A histidine, polar and aromatic, stands out among the leucines, isoleucines and valines of a helix in the target, a MerR family transcriptional regulator from Bacteroidota. The sequence used here may be just one domain of that protein. The binder is an 81-residue minibinder built around three helices.

Target sequence: MEKHEYIPLETICHYHSVSDSFIFSLNEIDLIEISVIDERNCIPASQLTDLEKYVRLHRDLEINFEGIDVINHLVQRIQSMQHQMDLLEKRLELYEPKDR

Starting binder: GKKLSAKEILEIIDLALDIVKNDPDLREYVKDFFEKLIPGYALLEKAEEEGDKEKYEEAINIITEAAIEFEAEIEAEALAQ

Computed backbone of the complex, before any changes:
């Protein structure tokens, strides 16, 4: 069964004290996905953790949308680098190199 | 300088995000940290577009130094309390 809980934008904006324009701006740069359900703009519940991070960066740290986008890309890039290093370590462990 | 692994940098970024959530008095240090990361990443992208190894190393140093400085500042604040 698909877990596809969706939350209306009005609820999100009220809870986080942000405007709908903030959410649309995040959507415009592809940080948040907006779905239309029953003619209402909604966000998948699975994205709430990411949304909360963006709200903190913008509201609490006063980082603009361009900066949030850069920070998100930097994190994704570093995570990719860590993943590649993990894969390489697993391949070296398969060879079980002798201690030096 | 000092070098940090990708894992260590991610751990420091995660710490910064937790601090924003849990420790309002320390938010200005986190803001300062992220504001230093932004130009470091911009330089990293430029270095890759140009194939410029020197700019790549400079970008990594900027990011690494920002993380080390942030961690030292947070540690100093913990000791002052």
């Amino acid at each position: 069964m698909e877990k596809h809980e969706y939350i209306p934008l009005e609820t999100i904006c009220h809870y986080h004290s942000v405007s709908d324009s903030f959410i649309f701006s995040l959507n415009e740069i592809d940080l948040i996905e907006i779905s239309v359900i029953d003619e209402r703009n909604c966000i998948p519940a699975s994205q709430l953790t990411d949304l909360e991070k963006y709200v903190r960066l913008h509201r609490d740290l006063e980082i603009n949308f361009e900066g949030i986008d850069v920070i998100n890309h930097l994190v994704q890039r570093i995570q990719s680098m860590q993943h590649q290093m993990d894969l390489l370590e697993k391949r070296l462990e398969l060879y079980e190199p002798k201690d030096r | 300088g000092k070098k940090l692994s990708a894992k260590e940098i991610l751990e420091i970024i995660d710490l910064a995000l937790d601090i924003v959530k849990n420790d309002p008095d320390l938010r200005e240090y986190v803001k300062d940290f992220f504001e230093k990361l932004i130009p470091g990443y911009a330089l990293l992208e430029k270095a890759e577009e140009e194939g410029d190894k020197e700019k790549y190393e400079e970008a990594i140093n900027i990011i690494t130094e920002a993380a080390i400085e942030f961690e030292a500042e947070i540690e100093a604040e913990a000791l002052a309390q």

All structures and binding effects described here are computed, and none has been measured in a laboratory. Each trial makes its substitutions in the running best. At first this is the starting binder, which has no reliably modelled position on the target.

Trial 1 combines R27H+N61D, in the binder's second and third helices. Neither original residue can be assigned a partner. Predicted affinity is lower. The variant gains acidic character but still finds no dependable placement, so contacts cannot explain the decline.

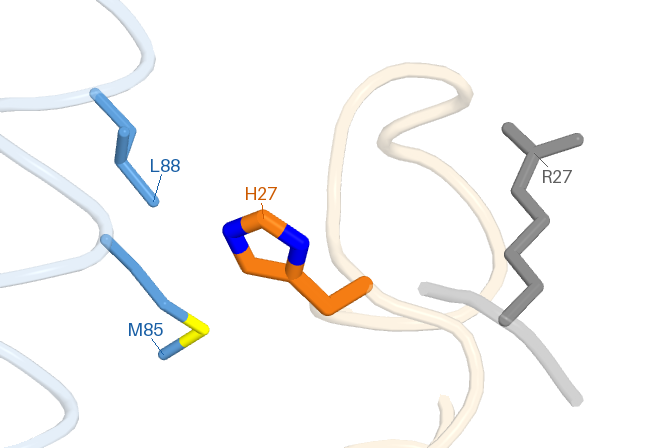
R27H near target Met85 and Leu88, with the old binder laid onto the new pose; in the close-ups the old side chain is gray, the new one orange and target residues blue. The close-ups each come from a single predicted structure, whose polar contacts are dashed; some don't hold up in repeat predictions, and the text doesn't count them.

Trial 2 pairs the same third-helix change with an arginine in place of a second-helix alanine, A42R+N61D. Again the old residues have no known contacts. The variant is predicted to bind worse, and its position stays uncertain. N61D is common to both trials but is never tested alone.

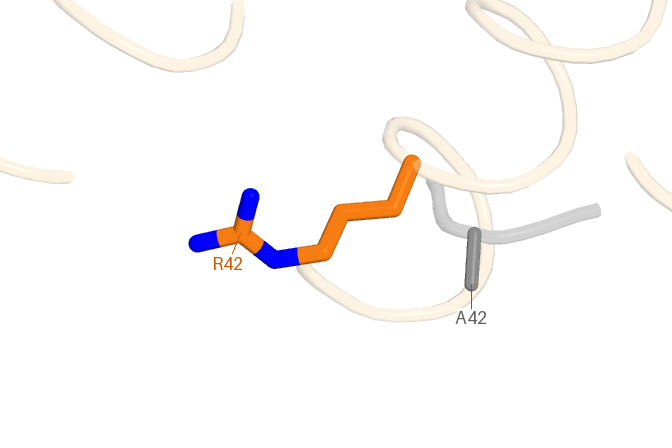
A42R, with the old binder laid onto the new pose and no target residue close enough to draw.

In trial 3, K31S+Y41W shortens a lysine and enlarges an aromatic ring, both in the second helix and both without established partners. The modelled interface deteriorates. No credible arrangement emerges to show which change matters.

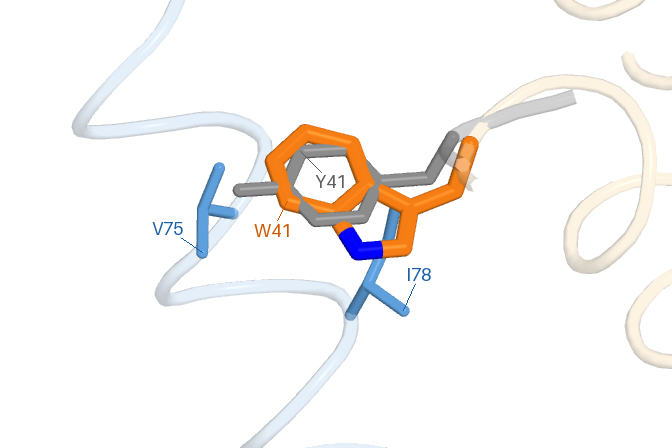
Y41W with target Val75 and Ile78, the old binder laid onto the new pose.

Trial 4, A6P+L17F+R27Y, puts a proline and a phenylalanine in the first helix and a tyrosine in the second. What the old residues touch is unknown. Predicted affinity falls, and the binder remains unsettled on the target. The result applies to the combination and says little about each member.

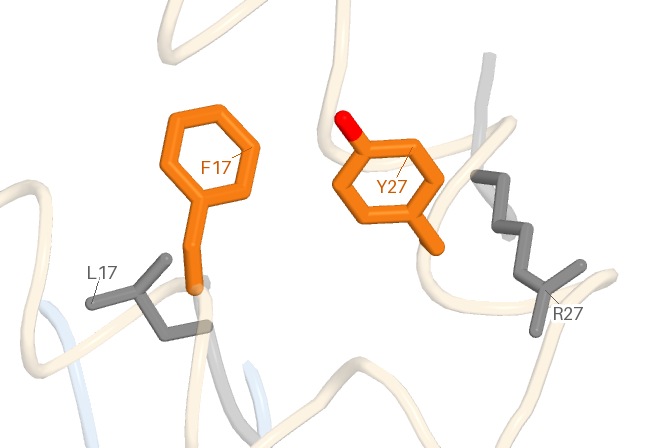
R27Y and L17F, with the old binder laid onto the new pose and no target residue within drawing distance.

K21R+K31D, in trial 5, alters two lysines with no assignable contacts, keeping the charge in the first helix and reversing it in the second. This design is also predicted to bind worse. Without a trustworthy model of the complex, the cause stays open.

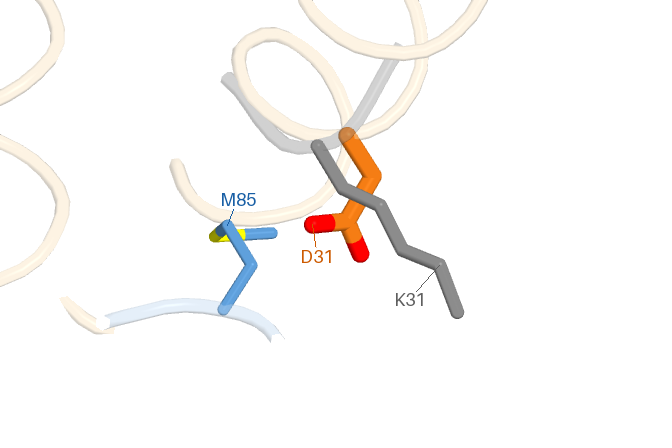
K31D beside target Met85, with the old binder laid onto the new pose.

Trial 6 tries K31I+L44Q, making one second-helix position hydrophobic and another polar. The partners of both are undefined. Predicted affinity is again lower, and the placement is too doubtful to interpret. Serine, aspartate and isoleucine at binder position 31 have each appeared in a poorer variant, though always with another change.

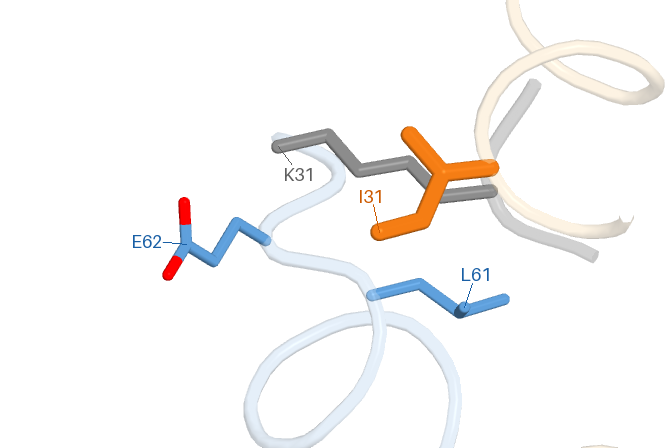
K31I with target Leu61 and Glu62.

Trial 7 confines itself to the first helix with A6Q+L10T+V20I, replacing three nonpolar residues whose contacts are unresolved. The modelled interface deteriorates. The variant has no secure position either, so the running best is still the starting binder.

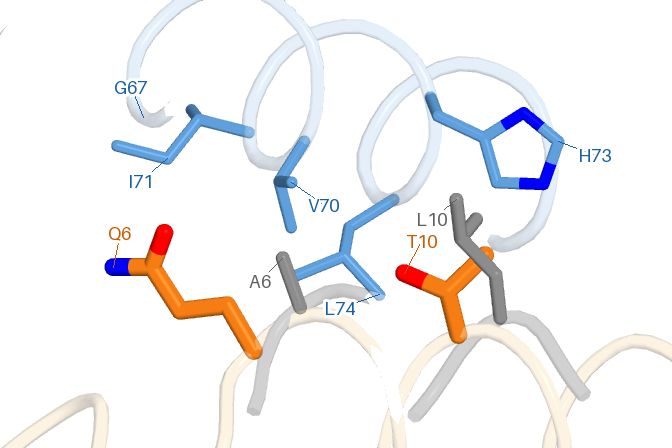
A6Q and L10T with target Gly67, Val70, Ile71, His73 and Leu74, the old binder laid onto the new pose.

Trial 8 makes A6P+T64V, at the start of the first helix and within the third. Neither the alanine nor the threonine has an identifiable partner. Predicted affinity is far higher, and both substitutions enter the running best. The binder now takes up a well-defined position, with its Pro6 resting against target Met81, Gln82 and Met85. Proline is well tolerated in the first turn of a helix, and its nonpolar ring suits methionine neighbours. Val64 makes no consistent contact with the target, but may stabilise the binder's own fold. A6P was also present in trial 4, so proline is no guarantee, and the credit belongs to the pair.

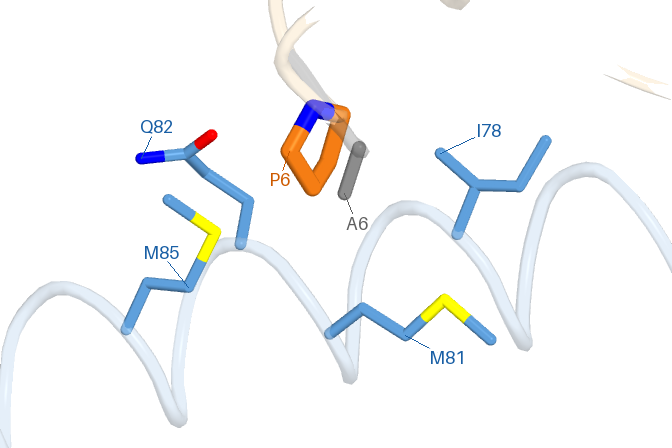
A6P with target Ile78, Met81, Gln82 and Met85.

Trial 9 applies N22T+R27H+A42R to this new design. Binder Arg27 lies against target Asp60 and Leu61 and forms a salt bridge with the aspartate, while Asn22 and Ala42 have no lasting target contacts. The variant is predicted to bind far worse, and the defined placement is lost. Histidine is shorter than arginine and mostly uncharged, so a broken salt bridge is a plausible cause. The other substitutions could also contribute by disturbing the fold.

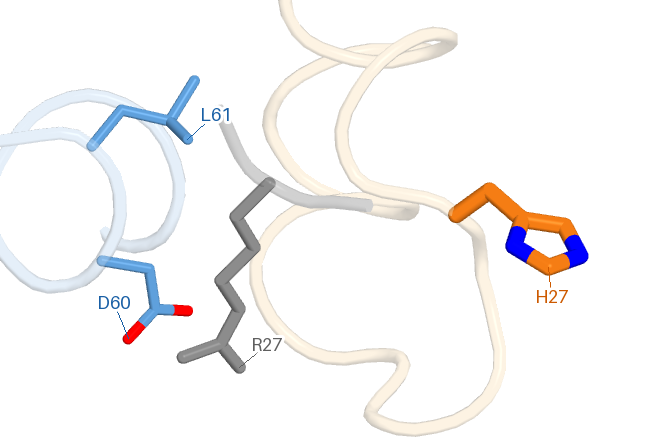
R27H with target Asp60 and Leu61, the variant laid onto the earlier design's pose.

In trial 10 the substitutions are I13N+L17I+L44E. In the first helix, binder Ile13 meets target Val75, and Leu17 sits against target Lys53 and Leu57, with a backbone hydrogen bond involving target Arg56. Binder Leu44 only grazes target Arg77 and Met81. The modelled interface deteriorates sharply, leaving no reliable complex. Asparagine is a poor partner for valine, and isoleucine, branched close to the backbone, may not fill the space that leucine does. Either could account for the loss, as could the new charge at position 44.

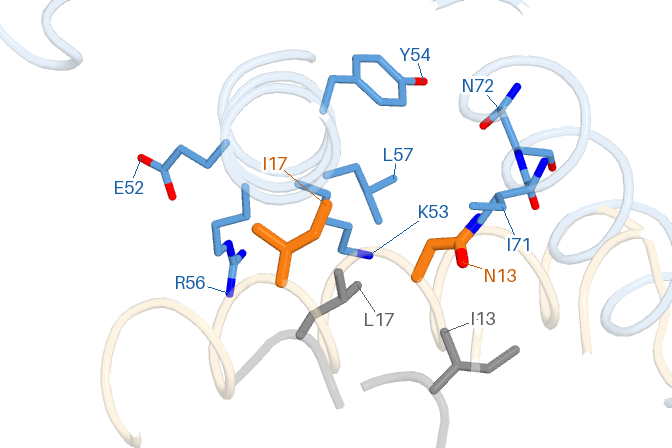
L17I and I13N with target Glu52, Lys53, Tyr54, Arg56, Leu57, Ile71 and Asn72, the variant laid onto the earlier design's pose.

Trial 11, L10M+V20A+Y41M, changes three interface residues. Binder Leu10 contacts target Ile78 and Gln79, and Val20 contacts target Arg56, Asp60 and Leu61. Binder Tyr41 spreads across target Val70, His73, Leu74 and Arg77. Predicted affinity is much lower, and the binder can no longer be placed with confidence. All the replacements are nonpolar, which suggests that shape matters too: alanine leaves a gap, and flexible methionine lacks the broad face of a ring.

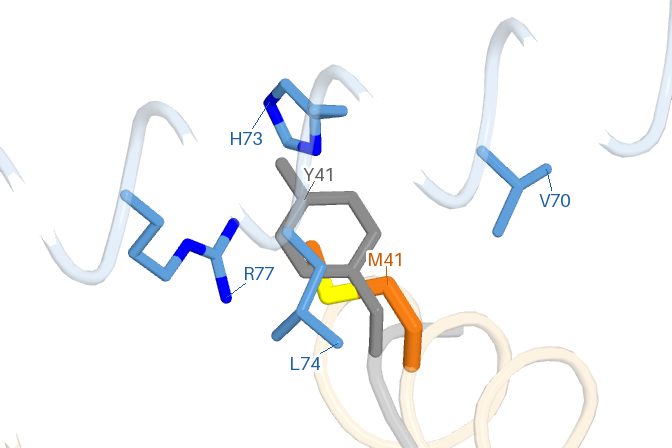
Y41M with target Val70, His73, Leu74 and Arg77.

Trial 12 brings D23Q+R27L+V30A. Binder Asp23, in a loop, has no regular partner on the target. Arg27 holds the salt bridge to target Asp60, and both it and Val30 lean on target Leu61. This variant is predicted to bind far worse, with no dependable position. Leucine cannot pair with aspartate, and alanine probably leaves Leu61 less covered. Every variant that replaces Arg27 has fared worse, although none replaces it alone.

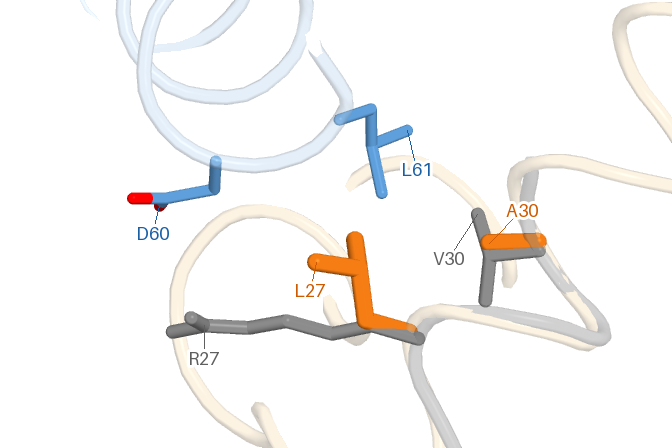
R27L and V30A with target Asp60 and Leu61, the variant laid onto the earlier design's pose.

L10A+I13D+Y56V follows in trial 13. Binder Leu10 and Ile13 cover target Ile78, Gln79 and Val75, whereas Tyr56, in the binder's third helix, just brushes target Arg77 and Met81. The modelled interface deteriorates severely and loses its defined arrangement. Alanine removes nonpolar surface, and aspartate would be costly to bury against valine. This fits the result with asparagine at position 13, though the loss of the tyrosine may also matter.

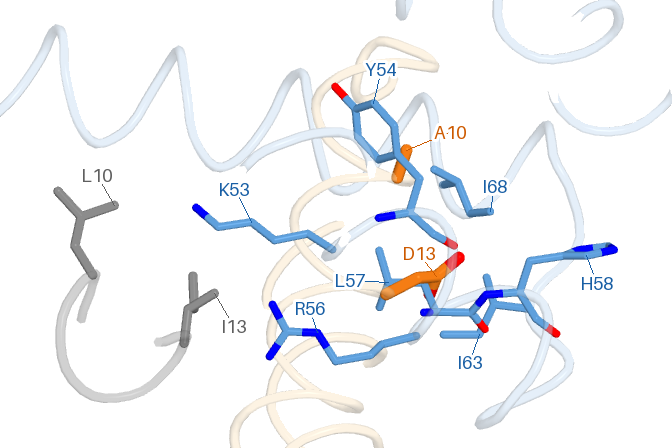
L10A and I13D with target Lys53, Tyr54, Arg56, Leu57, His58, Ile63 and Ile68, the variant laid onto the earlier design's pose.

Trial 14 tests L17F+E65D. Binder Leu17 touches target Lys53 and Leu57 and has the backbone hydrogen bond with Arg56, while Glu65, in the third helix, makes no persistent contact. The variant is predicted to bind better and becomes the running best. Phe17 keeps Lys53 and Leu57 as partners, without the hydrogen bond, and Asp65 remains off the interface. Binder Lys21 now lies against target Arg56, and binder Arg27 comes near that same positive charge. The larger ring may cover the leucine and the lysine's hydrocarbon stem more fully. That remains an inference, since E65D comes with it and L17F also belonged to the poorer variant of trial 4.

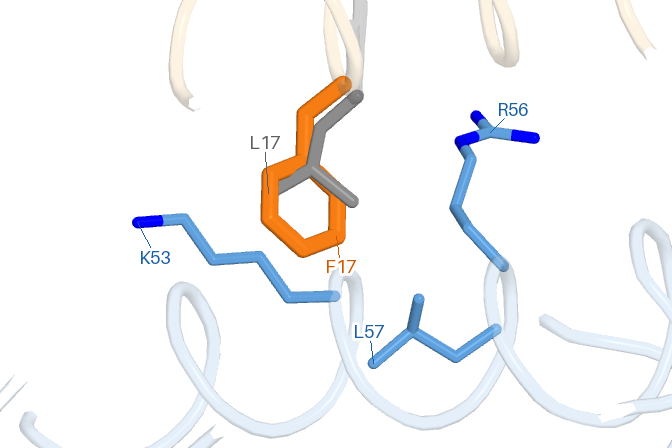
L17F with target Lys53, Arg56 and Leu57.

Trial 15, E35Q+E45L+A78K, replaces two glutamates in the binder's second helix and an alanine in its third. None is in sustained contact with the target. Predicted affinity is higher, and all three are carried forward. Leu45 lightly touches target His73 and Arg77, while Gln35 and Lys78 stay clear of the interface. Binder Tyr41 gains a hydrogen bond to target His73, and binder Lys31 loses one to the backbone of target Leu61. The leucine may help seat the tyrosine a helical turn away, but the binder's reduced negative charge could contribute as well.

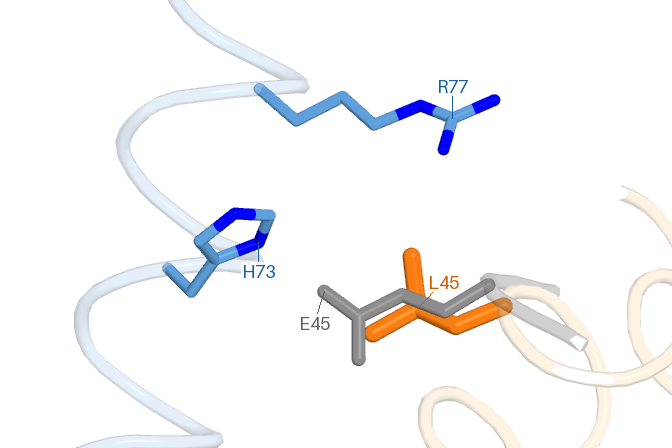
E45L with target His73 and Arg77.

Trial 16 makes K21M+A42R. Binder Lys21 rests on target Arg56, and Ala42 has no stable contact. The variant is predicted to bind much worse, and its placement becomes unreliable. The contacts do not readily explain this, since methionine could mimic the lysine's stem and removes a like charge. A42R appears in three poorer variants, so a bulky residue there may disturb the second helix, but it is never isolated.

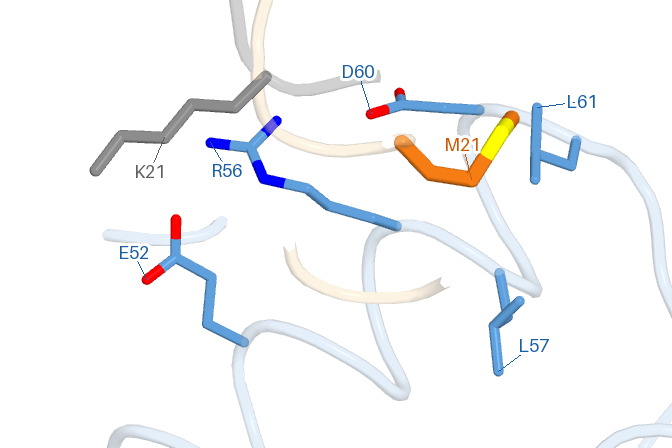
K21M with target Glu52, Arg56, Leu57, Asp60 and Leu61, the variant laid onto the earlier design's pose.

The best design overall comes from trial 15 and carries A6P+L17F+E35Q+E45L+T64V+E65D+A78K. It is predicted to bind far better than the starting binder, through a confidently modelled interface.

Final binder: GKKLSPKEILEIIDLAFDIVKNDPDLREYVKDFFQKLIPGYALLLKAEEEGDKEKYEEAINIIVDAAIEFEAEIEAEKLAQ

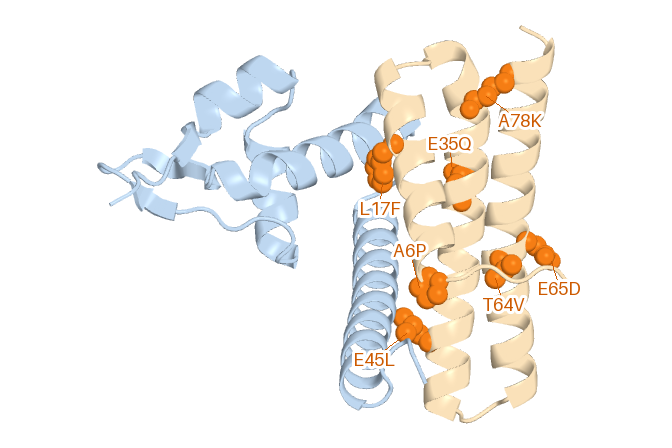
The whole final complex, with the target pale blue, the binder pale orange and the side chains that differ from the start as orange spheres.

The predictions favor a binder that lays two helices along the target's hydrophobic surface. In the first, Pro6 meets target Met81, Gln82 and Met85, beside a backbone hydrogen bond between binder Lys7 and target Gln82. Positions 10, 13 and 20 appear to need branched nonpolar side chains, facing target Ile78, Val75 and Leu61 respectively. Position 17 accommodates an aromatic ring against target Lys53 and Leu57.

In the second helix, Val30 covers target Leu61, and Phe34 reaches target Leu57, Leu61, Ile63 and Ile71. Binder Leu37 and Ile38 continue the strip over target Gly67, Val70, Ile71 and Leu74, although positions 34, 37 and 38 are never varied. Position 41 suits tyrosine, which offers both a flat face and a hydrogen bond to target His73. Complementary charges line the edges, with binder Arg27, Lys31 and Glu48 paired to target Asp60, Glu62 and Arg77 respectively.

The models argue against shrinking the nonpolar contact residues, putting a polar group at position 13, giving up Arg27 or Tyr41, or placing arginine at position 42. Each of these cautions rests on substitutions made in combination.